The target was a YgjP-like metallopeptidase domain-containing protein from Candidatus Nitrosarchaeum limnium, possibly just one domain of the full protein. The site combined an exposed beta strand with a neighboring patch where a loop ran into a helix.

The target sequence was: MPYLGKNYDLKIMLSDYQNSILFTNNEFQVTVTRKKPSKKAIEEIYQNWLLESARKLFQNKTKKLAKKLSISQPKIIIKNLKNKWGSITANNIVTLNQNLAKAPSDVIDYVILHELCHVKIKEHDHHFWNYVKKFMPNYHDKVRWLELHSKQIV

The starting design, a minibinder of 63 residues, was: MDFLELALHYLREGFSSDADAEALRRAAAAAGVELDFELGEPYRDADGRPRRRPPDEFRVRFQ

Predicted structure:
């Protein structure tokens, strides 16, 4: 089960009551109902866990990066996006893909930094990339990681 | 063969034979993972056939 750039072990048990998931001891511990144990049920509870984990993780990272950029922390929306990792509106509302929580922590930082830099520079021109580079000199490595692994984490 | 659906079946029903447990481990290995479990207690069903009680859990170990 992917999380933060690693593929963690999975423990599976049955329950008489409900599906549940816990991440502890570097593993995902999943219970599925005895009535209807299925691969789909495991995927659904994992995706719900991933969304809740992403909510806490991305909010904290956004707070830290906004402080580095000397900007006000924007509102964060997390959902399953089609064909992108993040976006920002004219009103500085940042939307992030929940599947980004599967990527390494520094790759997540890059995506958030990228969207926050749009508070200052709207276009993907030379000024924008120099601004990104100011805060993350090695950002090309993060772009390359996303290009190589995006299909594996969506 | 999708080893995870088969593993869930055995987690619910138990194994009909030790050969079925070995086949499940091979199916997982073919998918590039290690499936870890302990065989349940042996017993005889209503027809006198040897069986294994369901495992308590399965662990899927990724490389």
């Amino acid at each position: 089960m992917p999380y933060l750039g690693k593929n963690y072990d999975l423990k599976i048990m049955l329950s008489d009551y409900q599906n549940s998931i816990l991440f502890t001891n570097n593993e995902f511990q999943v219970t599925v109902t005895r009535k209807k144990p299925s691969k789909k049920a495991i995927e659904e509870i994992y995706q719900n866990w991933l969304l809740e984990s992403a909510r806490k993780l991305f909010q904290n990272k956004t707070k830290k990066l906004a402080k580095k950029l000397s900007i006000s922390q924007p509102k964060i929306i997390i959902k399953n996006l089609k064909n992108k990792w993040g976006s920002i509106t004219a009103n500085n509302i940042v939307t992030l893909n929940q599947n980004l929580a599967k990527a390494p922590s520094d790759v997540i930082d890059y995506v958030i930094l990228h969207e926050l830099c749009h508070v200052k520079i709207k276009e993907h021109d030379h000024h924008f990339w120099n601004y990104v580079k100011k805060f993350m000199p090695n950002y090309h490595d993060k772009v390359r990681w996303l290009e190589l692994h995006s299909k594996q984490i969506v | 063969m999708d080893f995870l659906e088969l593993a869930l079946h055995y987690l619910r029903e138990g194994f009909s034979s030790d050969a079925d447990a070995e086949a499940l481990r091979r199916a997982a290995a073919a998918a590039g993972v290690e499936l870890d479990f302990e065989l349940g207690e042996p017993y005889r069903d209503a027809d006198g056939r040897p069986r294994r009680r369901p495992p308590d859990e399965f662990r899927v170990r990724f490389q």

All structures and binding effects described here were computed, and only experiments could confirm them.

In the starting model, the binder used its first helix and its fourth strand. On the helix, Leu4, Leu8 and Leu11 covered a surface formed by target Ile12 to Leu14, Pro37 to Lys39, and Ile42, while binder Glu5 and Arg12 made hydrogen bonds to the target backbone. Along the strand and just beyond it, binder Phe58, Val60 and Phe62 used their backbones to bond with target Ile12, Leu10 and Asp9. Binder Glu57, Arg59 and Arg61 formed salt bridges with target Lys11, Glu27 and Asp9, respectively. A script made each candidate by changing the running best, beginning with this design.

The first candidate changed glutamate 5 to aspartate and aspartate 56 to glutamate, and the calculation favored it. The shorter Asp5, on the helix, still rested against target Lys39 and bonded to its backbone. In the loop before the binder's strand, residue 56 went from grazing target Ile12 and Met13 to grazing only Met13. A shorter side chain may have held the hydrogen bond with less loss of freedom, but neither change could be credited alone. Both were carried forward.

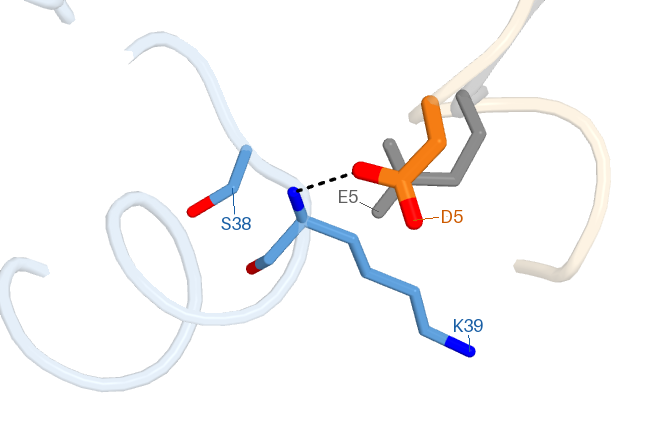
Glutamate 5 to aspartate beside target Ser38 and Lys39, with the old side chain in gray, the new one in orange and target residues in blue. Here and below, any dashes link polar atoms that lie close in one sampled model; the description keeps to bonds found in a majority of the models.

Changing phenylalanine 62 to leucine, near the binder's C terminus, was disfavored. In the running best, the ring lay against target Met1, Asn7, Tyr8 and Asp9. Leucine kept the backbone hydrogen bond to Asp9 but packed only against Asn7 and Tyr8, suggesting that a broad ring covered this end of the site better.

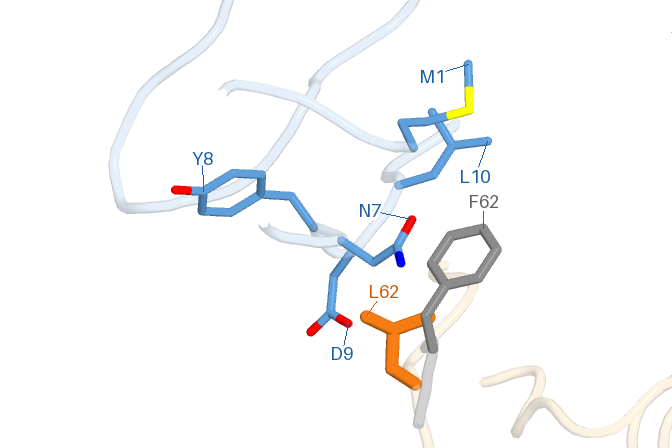
Phenylalanine 62 to leucine, with target Met1, Asn7, Tyr8 and Asp9.

A candidate combining aspartate 2 to tryptophan with valine 60 to asparagine was strongly disfavored. Binder Asp2, just ahead of the helix, had formed a salt bridge with target Lys39, while Val60 had both touched target Leu10 and paired with its backbone. The variant could not be placed on the target with confidence, so its contacts were unknown. Losing the charge pair could have hurt, as could replacing a good strand former with a polar residue.

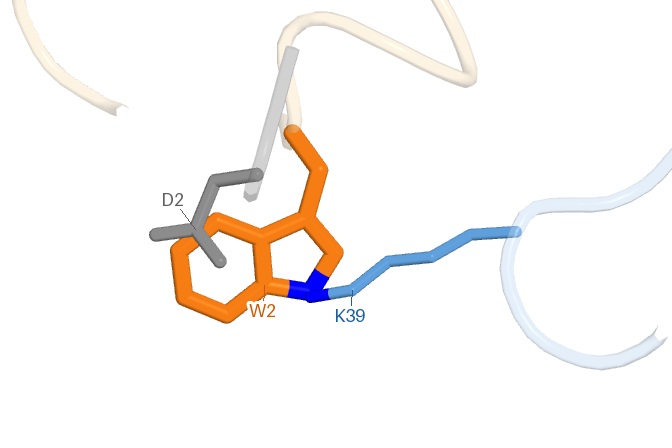
Aspartate 2 to tryptophan near target Lys39, with the variant overlaid on the earlier design's pose.

Alanine 7 to leucine, in the helix, was heavily disfavored by the calculation. Alanine had made no consistent contact, and leucine only brushed target Ile12. Around it, binder Leu8 lost target Ile42, binder Leu11 lost Ile12, and Asp5 traded its hydrogen bond to the backbone of target Lys39 for a salt bridge. New packing appeared at target Pro37 and Lys39, but the added bulk seemed to have nudged the helix off its hydrophobic seat.

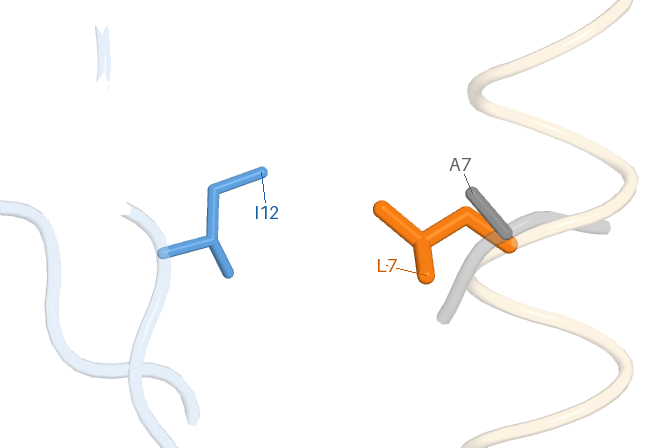
Alanine 7 to leucine, next to target Ile12.

The calculation also disfavored arginine 59 to lysine, on the binder's strand. Arginine had sat near the like charge of target Lys11 while forming a salt bridge with target Glu27. Lysine still touched Lys11 and avoided the close approach of charges, but the bridge disappeared, as did the one between binder Asp2 and target Lys39. Arginine's longer reach toward Glu27 was probably worth some repulsion.

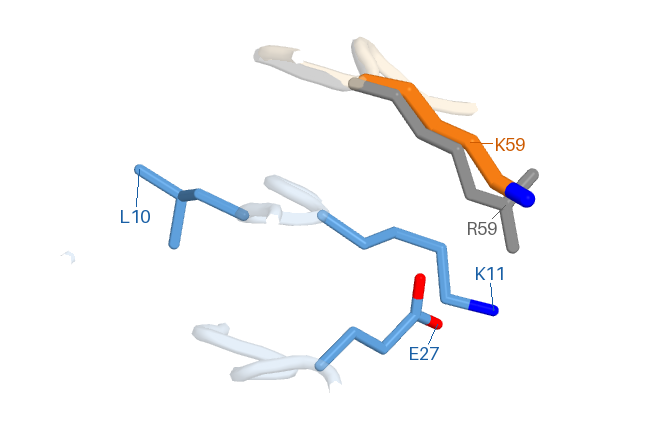
Arginine 59 to lysine, with target Leu10, Lys11 and Glu27.

Leucine 8 to isoleucine and leucine 11 to phenylalanine came together, and the pair was disfavored by a wide margin. Both helix positions kept their target partners: Pro37, Ser38 and Ile42 for residue 8, and Ile12, Met13 and Leu14 for residue 11. Elsewhere, binder Arg12 shifted from target Leu14 to Pro37, Phe58 gained packing against target Ile12, and Asp2 lost its salt bridge. Since both replacements were hydrophobic, shape was the likelier problem, though this candidate could not show at which position.

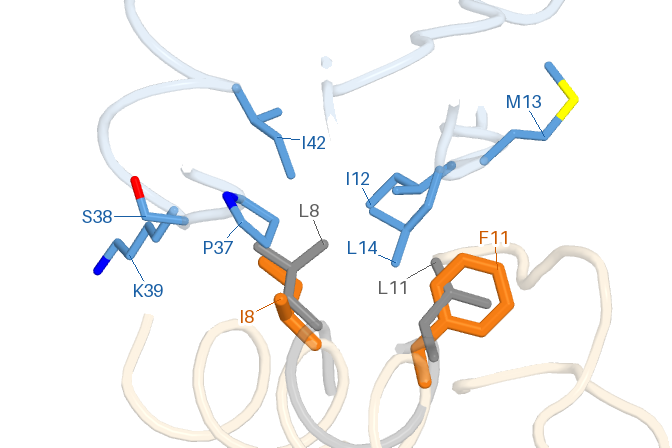
Leucine 8 to isoleucine and leucine 11 to phenylalanine, among target Ile12 to Leu14, Pro37 to Lys39, and Ile42.

Changing glutamate 56 to alanine along with arginine 61 to lysine made no real difference to the calculation. Residue 56 still only skimmed target Met13. Binder Lys61 stayed against target Asp9 without arginine's salt bridge, and Arg12 picked up a contact with target Pro37. Unless the effects canceled, neither original side chain contributed much. The running best stayed as it was.

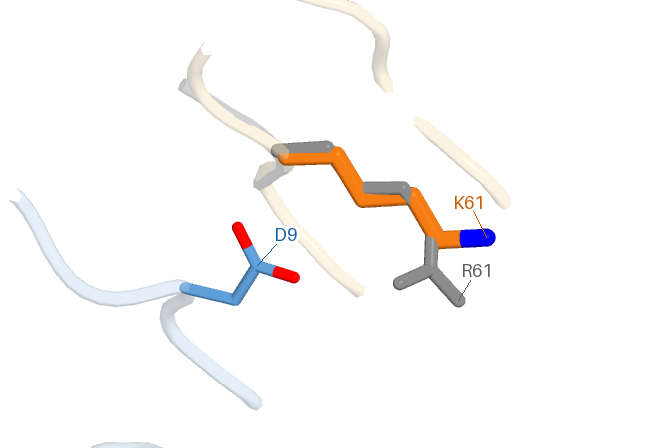
Arginine 61 to lysine, beside target Asp9.

Leucine 4 to glutamate, early in the helix, was strongly disfavored. Leucine had leaned on target Lys39, and glutamate touched both Lys39 and Ile42 but formed no salt bridge. Binder Leu8 picked up target Ile12 and Val32, while binder Leu11, Val60 and Phe62 lost their packing against target Met13, Leu10 and Met1, respectively. Putting a charge near a hydrophobic surface is costly, and here it may have unsettled the whole interface.

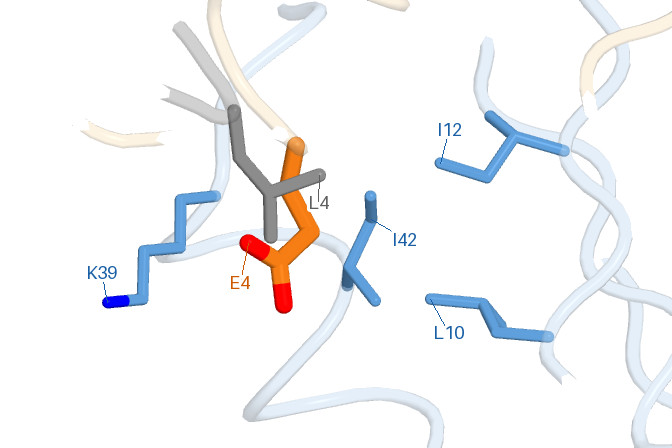
Leucine 4 to glutamate, with target Leu10, Ile12, Lys39 and Ile42.

Glutamate 57 to phenylalanine, in the loop leading into the strand, was favored by the calculation. Glutamate had packed against target Lys11 and formed a salt bridge with it. Phenylalanine kept only the packing, and binder Arg59 stopped packing against that lysine. Lysine has a long hydrocarbon stem beneath its charged tip, and a ring lying against it may have been worth more than an exposed charge pair. Phe57 joined Asp5 and Glu56 in the running best.

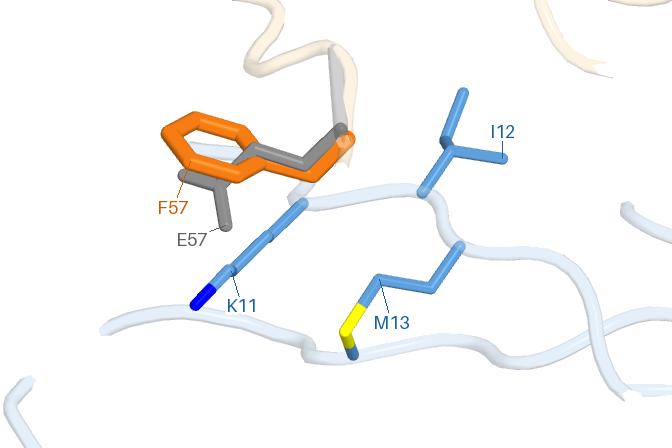
Glutamate 57 to phenylalanine, with target Lys11, Ile12 and Met13.

Tried on its own, leucine 11 to phenylalanine was sharply disfavored. The ring met the same target residues as leucine, Ile12 to Leu14. However, binder Arg12 lost both target Leu14 and its hydrogen bond to the backbone of target Arg34, and binder Leu4 lost target Ile42. The larger side chain apparently displaced its neighbors, which could also have been enough to sink the earlier pairing with isoleucine 8.

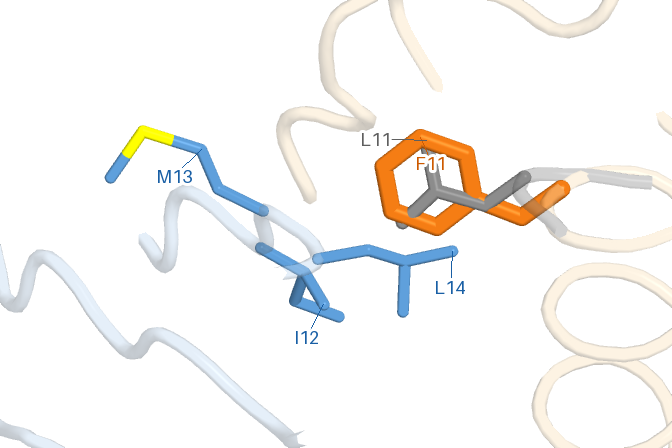
Leucine 11 to phenylalanine, against target Ile12, Met13 and Leu14.

The calculation strongly disfavored leucine 8 to tryptophan as well. Tryptophan retained target Pro37, Ser38 and Ile42 and extended to Ile12, Leu14 and Val32. Meanwhile binder Leu4 came away from Ile42, binder Leu11 came away from Ile12, and Asp5 lost its hydrogen bond to target Lys39. One residue touched more of the target, but seemingly at the expense of how the helix fitted as a whole.

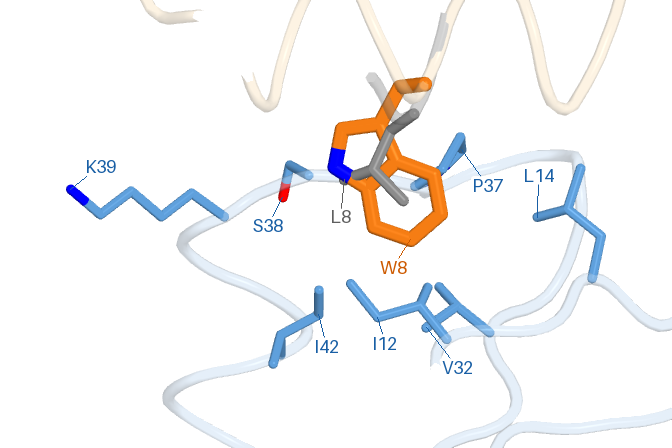
Leucine 8 to tryptophan, among target Ile12, Leu14, Val32, Pro37, Ser38 and Ile42.

Arginine 12 to methionine, further along the helix, was neither favored nor disfavored. Methionine preserved the packing against target Leu14 and Pro37 but gave up the hydrogen bond to target Arg34, and binder Leu4 lost touch with target Ile42. This suggested that a long side chain able to pack mattered more here than a charged tip. The change was not kept.

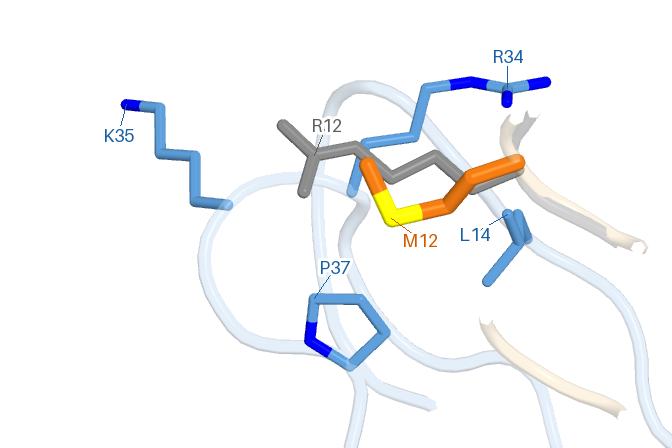
Arginine 12 to methionine, with target Leu14, Arg34, Lys35 and Pro37.

Together, phenylalanine 57 to methionine and phenylalanine 58 to tyrosine were heavily disfavored. Met57 still lay against target Lys11, and Tyr58 kept the backbone pairing with target Ile12. Binder Arg12 lost its hydrogen bond to target Arg34, but the previous candidate had shed that bond without apparent cost. The contacts therefore did not explain the result, and neither change could be singled out.

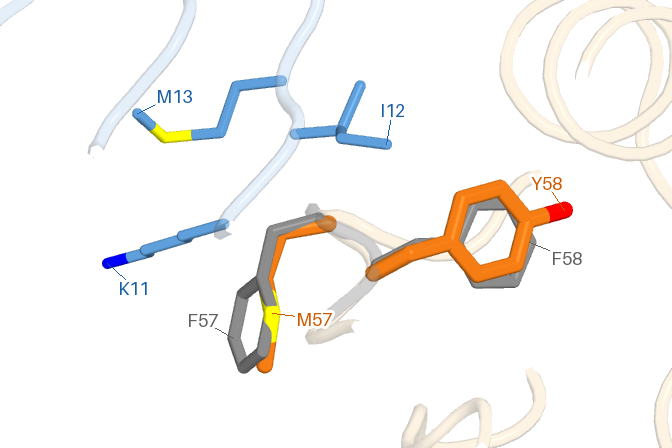
Phenylalanine 57 to methionine and phenylalanine 58 to tyrosine, with target Lys11, Ile12 and Met13.

Arginine 61 to lysine, this time alone, came out about level with the running best and was not adopted. Once again the strand residue stayed in contact with target Asp9 while the salt bridge vanished. With no second change to mask an effect, this was firmer evidence that the bridge added little to predicted binding. The same swap at position 59 had been disfavored, so its cost depended on the setting.

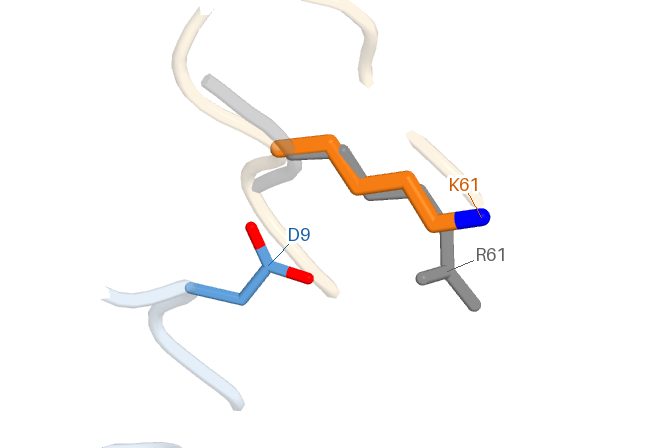
Arginine 61 to lysine, shown with target Asp9.

A candidate carrying glutamate 56 to aspartate and phenylalanine 57 to threonine was disfavored. Residue 56 remained at the fringe of target Met13. Thr57 touched Met13 as well as target Lys11, and binder Arg59 resumed packing against Lys11. Given how little residue 56 touched, the missing ring was the more plausible cause, although the two changes were not separated.

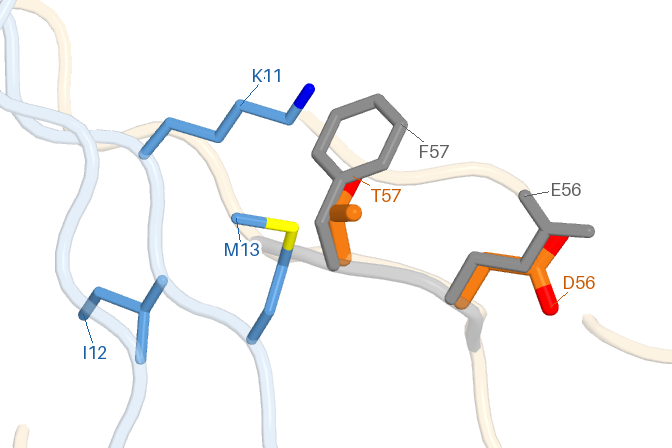
Phenylalanine 57 to threonine and glutamate 56 to aspartate, near target Lys11, Ile12 and Met13.

The calculation was essentially indifferent to arginine 61 to histidine. Histidine stayed against target Asp9 and replaced the salt bridge with a hydrogen bond, while binder Phe62 lost contact with target Tyr8. Several polar side chains thus appeared able to serve at this strand position. Arg61 remained in the running best.

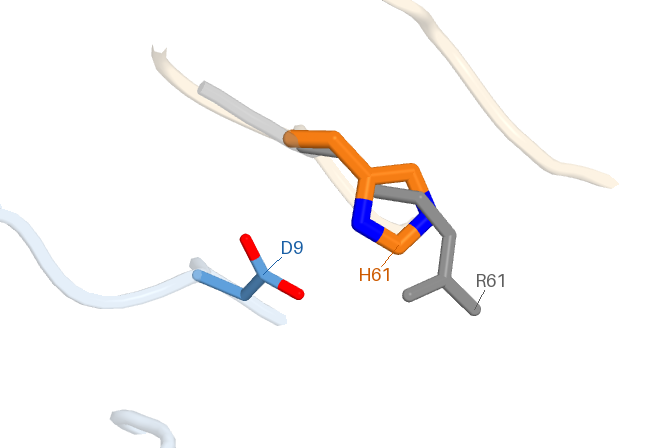
Arginine 61 to histidine, beside target Asp9.

Glutamate 56 to methionine, paired with phenylalanine 57 to valine, was disfavored by a large margin. Met56 made only glancing contact with target Met13, as glutamate had. Like threonine before it, Val57 touched target Lys11 and Met13, and binder Arg59 again packed against Lys11. Hydrophobic character alone may not have replaced the ring, but Met56 could have shared the blame, and the contacts did not reveal why this pair fared so much worse than the running best.

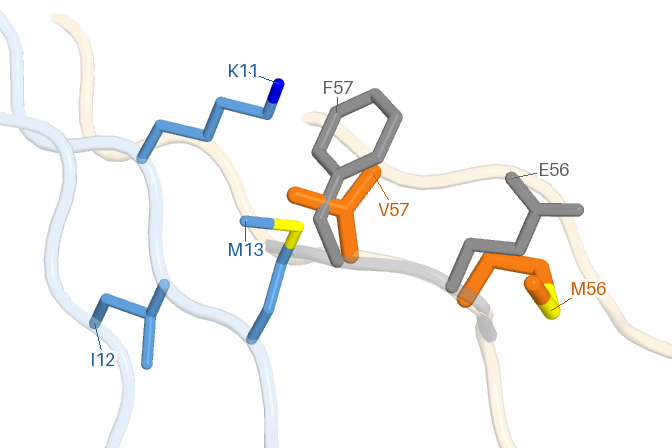
Phenylalanine 57 to valine and glutamate 56 to methionine, near target Lys11, Ile12 and Met13.

Valine 60 to aspartate was strongly disfavored by the calculation. Valine had paired its backbone with target Leu10 in the middle of the binder's strand, and the variant had no reliable modelled position on the target. Backbone bonds depend on side chains that support the backbone's shape, and aspartate, like asparagine, is polar and much less suited to a strand than valine. Both candidates that replaced Val60 lost a dependable pose, consistent with disrupted strand pairing.

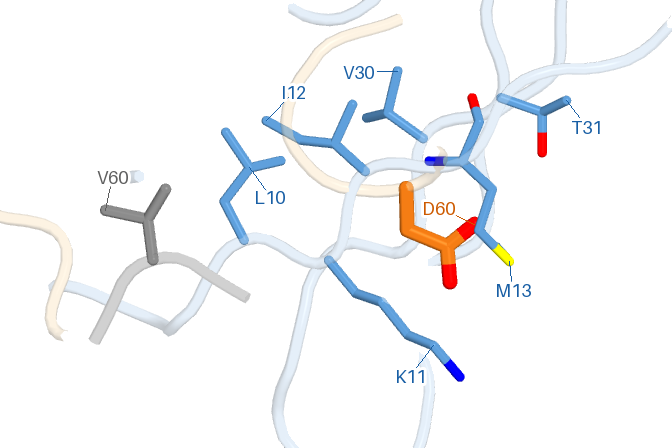
Valine 60 to aspartate, overlaid on the earlier design's pose, with target Leu10 to Met13, Val30 and Thr31.

The best design overall carried glutamate 5 to aspartate, aspartate 56 to glutamate and glutamate 57 to phenylalanine. The calculation strongly favored it over the start, and its interface was predicted with confidence.

Its sequence was: MDFLDLALHYLREGFSSDADAEALRRAAAAAGVELDFELGEPYRDADGRPRRRPPEFFRVRFQ

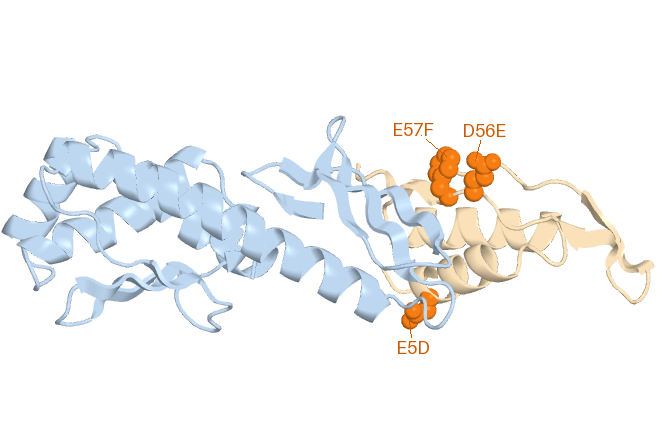
The final complex, with the target in pale blue, the binder in pale orange and the side chains that differ from the start as orange spheres.

Against this target, the predictions favored a closely fitted helix beside a paired strand. On the binder's helix, that meant leucines at positions 4, 8 and 11 and a small alanine at 7. Aspartate at 5 bonded to the backbone of target Lys39, though it was favored only in company with Glu56, and either arginine or methionine at 12 could cover target Leu14 and Pro37. The changes to avoid were a negative charge at 4 and extra bulk at 7, 8 or 11, even where the bulk brought new contacts.

Along the binder's strand, the predictions favored keeping Phe58 and Val60, which paired with the target backbone, and keeping small polar residues out of position 60. They preferred phenylalanine at both ends, at 57 against target Lys11 and at 62 against target Asn7 and Tyr8, and every candidate that removed either ring was disfavored. Position 59 did better with an arginine reaching target Glu27, whereas position 61 accepted arginine, lysine or histidine about equally. Overall, predicted binding appeared to depend more on side chains of a fitting size and an intact strand than on preserving every salt bridge.